# Designing a minibinder against a winged helix-turn-helix protein from Serratia marcescens

How can a binder grip a surface that is mostly polar? On this winged helix-turn-helix domain-containing protein from Serratia marcescens, the site was a helix with neighbouring loops and strands, where a few hydrophobic side chains lay among hydroxyls and flexible charged groups. Polar groups like these already have partners in water, and a binder must compensate for those it displaces.

The target sequence was: MKYIIDLCVIYDANACRLQLIDNDESSIRISNPASRLLIEMLTHPNIPLKREVLIKKVWEEYGFSGSSISLNVAVSEIRKAFKLLGRETSPIKTLAKVGFCFTAMIDIYPSPQATVNETPLIPPQCRFRLSRRLPNHITRRRRNR

The starting design, a 67-residue minibinder, was: SIEYMEGFTADEFVSRMSDLIDDPGYNDYAEAIRVADKVMAKYPEGSEDYQGLARFKEILEDWAAAQ

Backbone model:
Amino acid sequence: MKYIIDLCVIYDANACRLQLIDNDESSIRISNPASRLLIEMLTHPNIPLKREVLIKKVWEEYGFSGSSISLNVAVSEIRKAFKLLGRETSPIKTLAKVGFCFTAMIDIYPSPQATVNETPLIPPQCRFRLSRRLPNHITRRRRNR
Amino acid sequence: SIEYMEGFTADEFVSRMSDLIDDPGYNDYAEAIRVADKVMAKYPEGSEDYQGLARFKEILEDWAAAQ
Repeated sequence: MKYIIDLCVIYDANACRLQLIDNDESSIRISNPASRLLIEMLTHPNIPLKREVLIKKVWEEYGFSGSSISLNVAVSEIRKAFKLLGRETSPIKTLAKVGFCFTAMIDIYPSPQATVNETPLIPPQCRFRLSRRLPNHITRRRRNR
Repeated sequence: SIEYMEGFTADEFVSRMSDLIDDPGYNDYAEAIRVADKVMAKYPEGSEDYQGLARFKEILEDWAAAQ
């Protein structure tokens, strides 16, 4: 499952990696708790997410003890990843005394409901970049062969 | 200056600093790391607050090293 964020950033949930759509040579890995938090935000964009709900869904439902500081650290890790990709502020907004809001347009790729093969309108950059990077770092790690 | 944050709890410090470093203009990671050390000193090394601050400090250090 891959998420496309504001048509600019790809999150590969299986690899726990963020990258720019137009830069397939550089990706940033995030920790498992940060990944679970990011997925929760990507699946509930543009609405307030309460701290207590995030702690329960991201930590407690997976059998971990969670805390406010654990949540804040995971948020910080995600923000760092977005800044390293492009120097813009991250899409995570703090809502004082409430929680966070992930403010972005989110697309899922591949779309589970669309037969996309012959309607190449959106998102074309994602397919283009995946095509260039499909081989396992062939350009960068060719000494394996 | 962020010296006033030396009086914060671990959670308050990480929360406020996380918002501050999200600002594209913020770049004084050496001060942020120094203040993190001061806040950490208030907690036992095995405590959850100490460990969370230590992880946050690693985030700051990685960022500073990547400049």

The binder faced the site mainly with helices 2 and 4. Each round mutated the parent, meaning the best design up to that point. Structures and outcomes were computed, not measured, with each effect inferred by comparing predicted interfaces.

Round 1. D49S was predicted to bind worse than the parent. Asp49, on binder helix 4, only grazed the target's Ile69, and serine did the same. The contacts did not explain the cost of removing this charge, and the mutation was dropped.

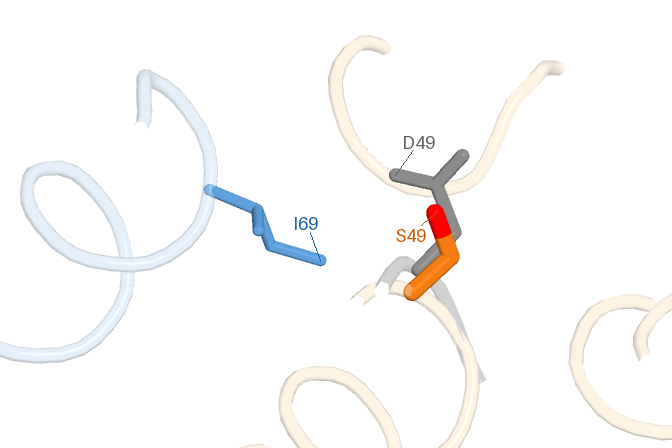
D49S beside target Ile69, with the old side chain gray, the new one orange and target residues blue. Here and below, any dashes link polar atoms that lie close in one sampled model; the text goes by what most predictions agree on, which may be fewer bonds.

Round 2. A10V was predicted to diminish binding sharply. On helix 2, valine packed against the target's Ile69, which alanine had hardly reached. However, binder Val14 lost its own contact with Ile69, and binder Asp11 lost its packing on target Ser68 and its hydrogen bond to Asn72. The branched side chain probably crowded its neighbours out of position, and alanine stayed.

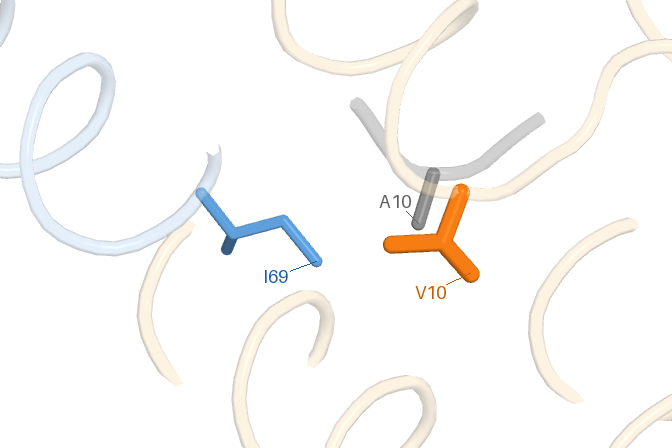
A10V beside target Ile69.

Round 3. With L53R, the design was far less likely to bind, by the model. Leu53 on helix 4 had only brushed the target's Ile69, yet the arginine variant could not be placed reliably on the target. A long cation may have been unwelcome here, but no contacts could confirm that. The parent was kept.

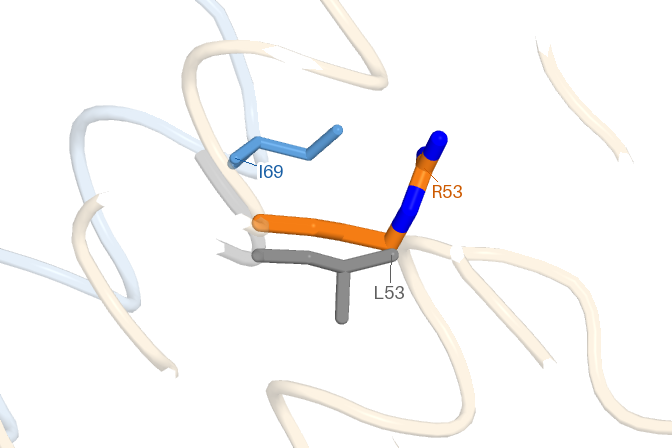
L53R near target Ile69.

Round 4. D19E was predicted to bind much worse. Asp19 on helix 2 had formed a salt bridge with the target's Arg79 and a hydrogen bond with Thr94. Glutamate still packed on Thr94 but made neither bond. The charge was unchanged, so the extra methylene presumably put the carboxylate out of register. Aspartate was retained.

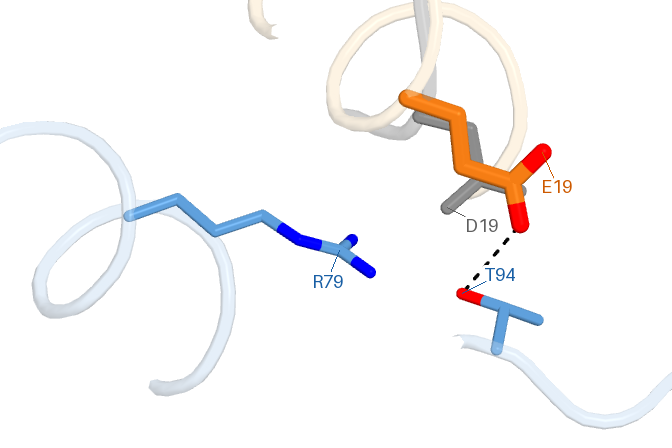
D19E with target Arg79 and Thr94.

Round 5. S18Y left the design far less likely to bind, by the model, and was discarded. Ser18 on helix 2 had hydrogen-bonded to the target's Ser76 and Arg79, whereas the tyrosine variant had no dependable binding position. Both residues carry a hydroxyl, but the ring was probably too large for this close approach.

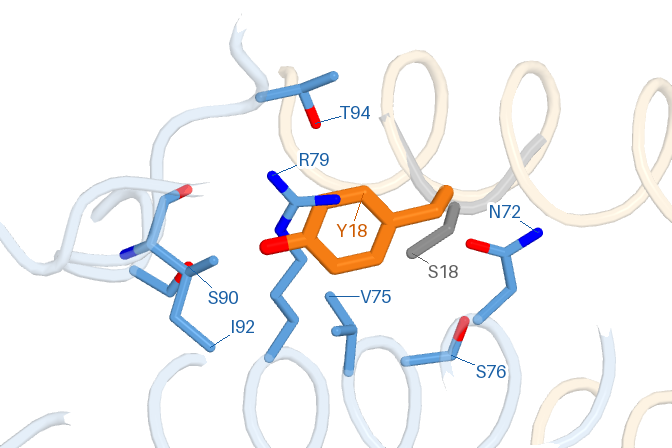
S18Y laid onto the earlier design's pose, among target residues including Asn72, Ser76 and Arg79.

Round 6. I59W was predicted to diminish binding greatly. Ile59 on helix 4 had rested against the target's Ser76, Glu77 and Lys80. Tryptophan kept Ser76 and Lys80 but lost Glu77, suggesting that a broad, rigid ring fitted less well than a compact aliphatic group. The parent stood.

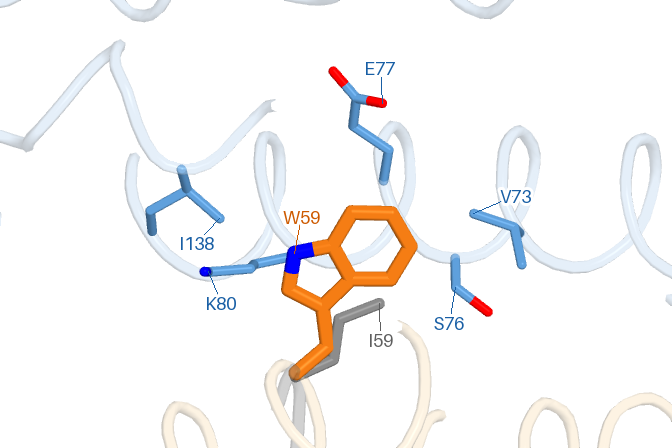
I59W with target Val73, Ser76, Glu77 and Lys80, the old binder laid onto the new pose.

Round 7. The pair D19Y/F56W was predicted to bind far worse and was set aside. Tyr19 had no lasting target contact, giving up the bonds to Arg79 and Thr94. On helix 4, Trp56 hydrogen-bonded to target Ser76, where phenylalanine had packed. Binder Asp11 and Ser15 gained polar contacts, while Ser18 and Glu48 lost some. Losing Asp19 probably mattered, given round 4, but neither mutation was tested alone.

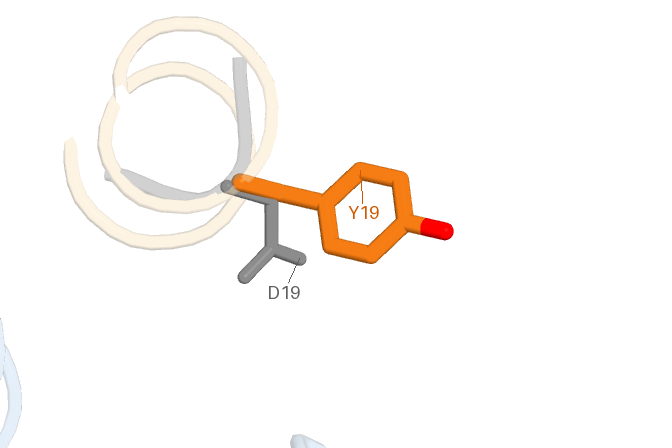
D19Y, with the old binder laid onto the new pose and no target residue close enough to draw.

Round 8. I59V was predicted to bind about as well as the parent, which was kept. The binder shifted, and valine packed on the target's Val73 instead of Ser76, Glu77 and Lys80. Binder Phe56 also reached Val73 and Arg55 bonded to target Ser70, while Asp11 lost its hydrogen bonds to Ser68 and Asn72. Gains and losses apparently balanced.

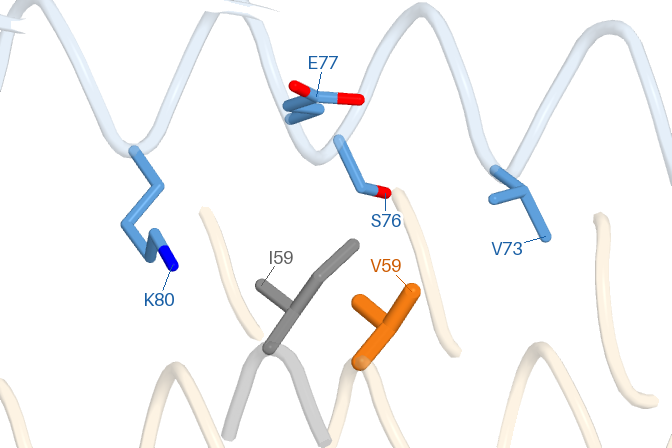
I59V with target Val73, Ser76, Glu77 and Lys80.

Round 9. By the model, S18T/G52V was much less likely to bind. Ser18 had bonded to the target's Ser76 and Arg79, and Gly52 on helix 4 had lain just within reach of Ile69 and Val73. The variant had no trustworthy placement and was dropped. Both mutations added branching close to the target, so either or both might have caused crowding.

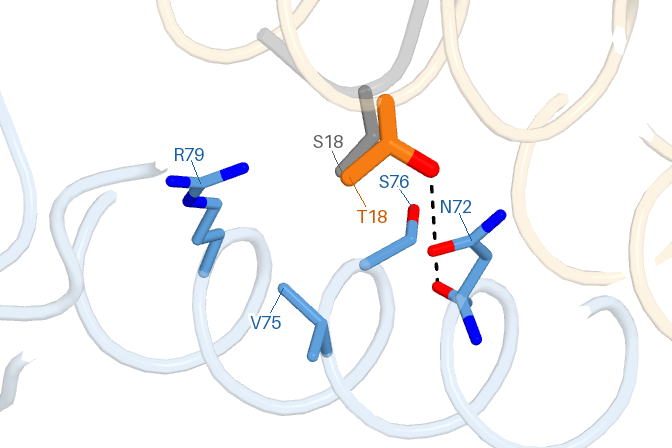
S18T with target Asn72, Val75, Ser76 and Arg79.

Round 10. E48M/D62I was predicted to diminish binding substantially and was not kept. On helix 4, Met48 packed on the target's Ser65 in place of glutamate's hydrogen bond to Ser67. Ile62 touched target Lys80 but could not reproduce aspartate's salt bridge. Two acids had become hydrophobic at once, so the blame could not be divided.

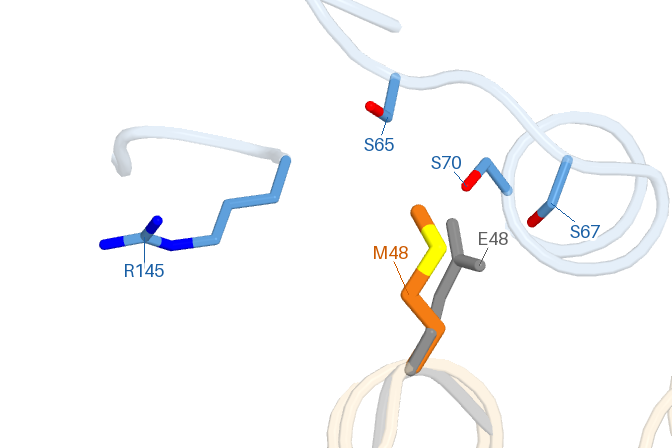
E48M with target Ser65, Ser67 and Ser70, the old binder laid onto the new pose.

Round 11. I21Y left predicted binding essentially unchanged. This helix 2 position hydrogen-bonded to the target's Lys83 through its backbone, a bond that survived the swap. The ring added packing on Lys83, and binder Tyr29 gained a hydrogen bond to it. These extra contacts brought no clear advantage, and isoleucine stayed.

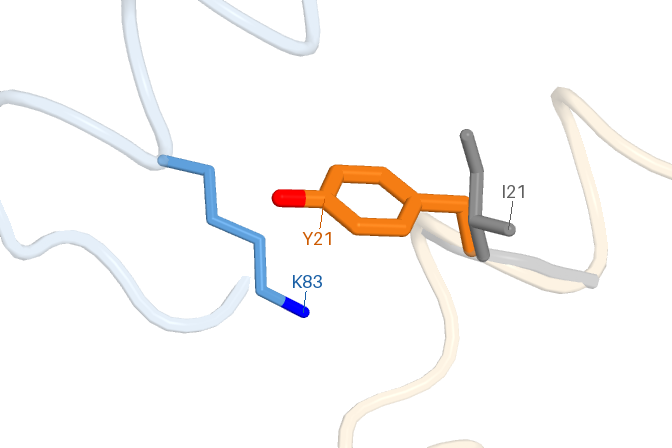
I21Y beside target Lys83, the old binder laid onto the new pose.

Round 12. With R55F, the design was about as likely to bind, by the model. Arg55 on helix 4 had packed on the target's Val73, and phenylalanine covered both Val73 and Glu77. Binder Asp11 and Glu48 gained contacts with Ile69, and Glu48 with Ser70. Nonpolar surface seemed sufficient here, but the parent remained.

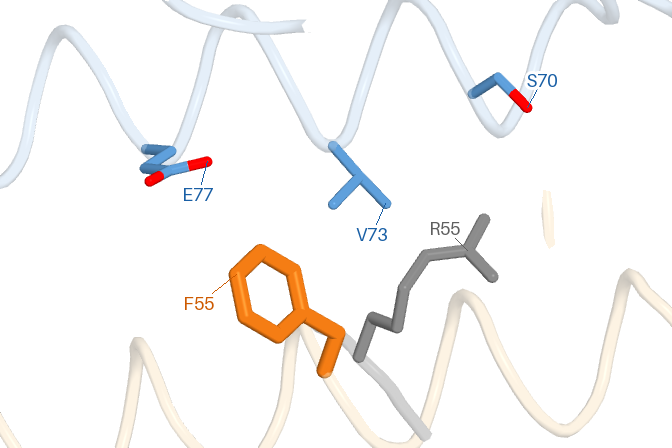
R55F with target Ser70, Val73 and Glu77.

Round 13. G7N/L53E was predicted to bind better and became the parent. Position 7, on helix 1, had no persistent target contact before or after, and Glu53 skimmed the target's Ile69 as leucine had. The one gain was binder Asp11 packing on Ile69, which hardly explained the result. A preference for negative charge would fit round 3, but Asn7 might equally have contributed.

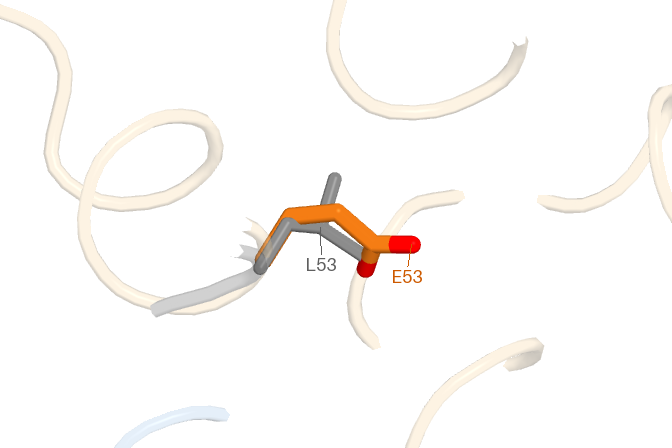
L53E, with the old binder laid onto the new pose and no target residue close enough to draw.

Round 14. W63L was predicted to boost binding and was carried forward. On helix 4, leucine packed against the target's Lys80 and Lys83, just as tryptophan had. Meanwhile binder Ser18 gained a backbone hydrogen bond to Arg79, and Asp22 gained packing along target Thr89 and Ser90. The smaller side chain may have let helix 2 settle more closely while still covering the lysines' hydrocarbon stems.

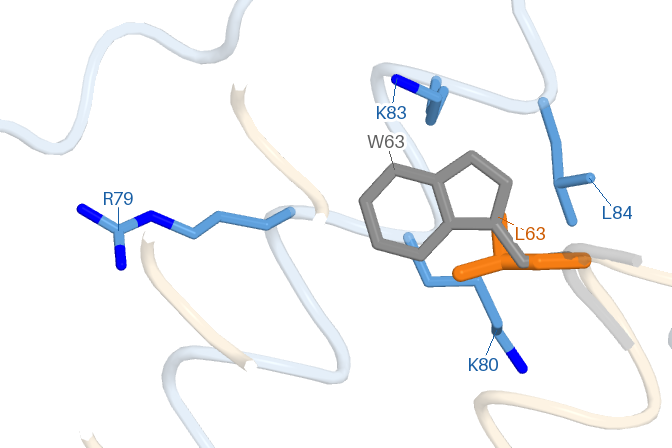
W63L with target Arg79, Lys80, Lys83 and Leu84.

Round 15. P24T/E48A was predicted to bind much like the parent, which stayed. In the binder's loop, Thr24 gave up proline's packing on target Glu88 and Thr89. Ala48 lost the hydrogen bond to Ser67 and scarcely reached Ile69. Binder Ser18 and Ile21 also lost hydrogen bonds, and the contacts did not explain why all this cost so little.

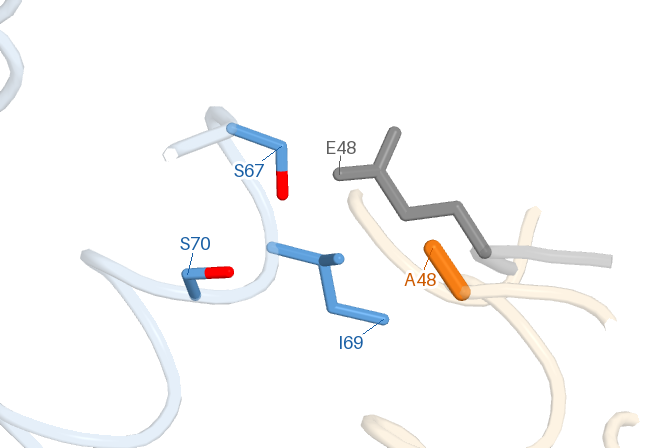
E48A with target Ser67, Ile69 and Ser70.

Round 16. For E48R/A65L, the model saw little change in the likelihood of binding, so neither mutation was kept. Arg48 traded the hydrogen bond with target Ser67 for one to the backbone of Gly66, and packed on Ser67 and Ile69. Position 65 on helix 4 made no sustained contact with either side chain. Since position 48 had now tolerated alanine and arginine, losing Asp62 looked the likelier problem in round 10, though that remained untested.

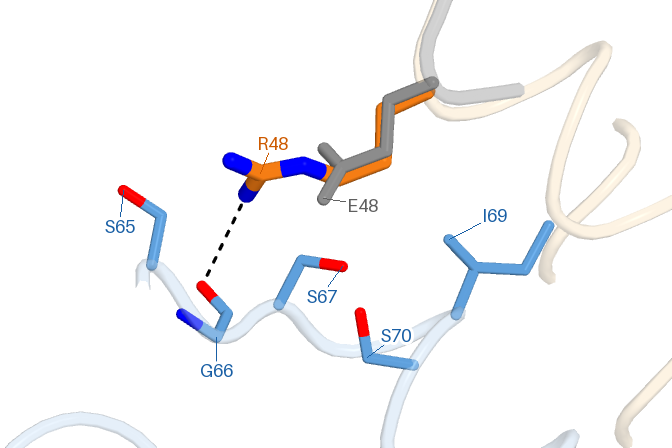
E48R with target Gly66, Ser67 and Ile69.

The best design overall came from round 14 and carried G7N/L53E/W63L. It was predicted to bind far better than the starting design, with a confidently modelled interface.

Its sequence was: SIEYMENFTADEFVSRMSDLIDDPGYNDYAEAIRVADKVMAKYPEGSEDYQGEARFKEILEDLAAAQ

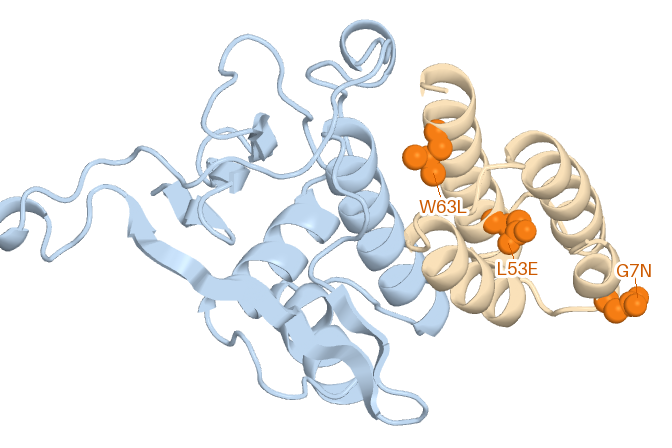
The final complex, with the target pale blue, the binder pale orange and the side chains that differ from the start as orange spheres.

What, then, did this target want? On binder helix 2, the predictions favored short polar side chains: Asp11 bonding to target Ser68 and Asn72, Ser18 to Ser76 and Arg79, Asp19 to Arg79 and Thr94, and Asp22 to Arg79 and Ser90. Val14 covered the target's Ile69 and Val73, with a small alanine nearby at binder position 10. On helix 4, they favored compact aliphatic residues at 59 and 63, against the stretch from target Ser76 to Lys83. Phe56 packed on Ser76, and Asp62 paired with Lys80.

Binder positions 21, 48 and 55 appeared more forgiving, while Asn7 and Glu53 were favored only as a pair. The predictions argued against extra bulk at 10 and 18, tryptophan at 59 or 63, arginine at 53, serine at 49, and even the modest lengthening of Asp19 to glutamate.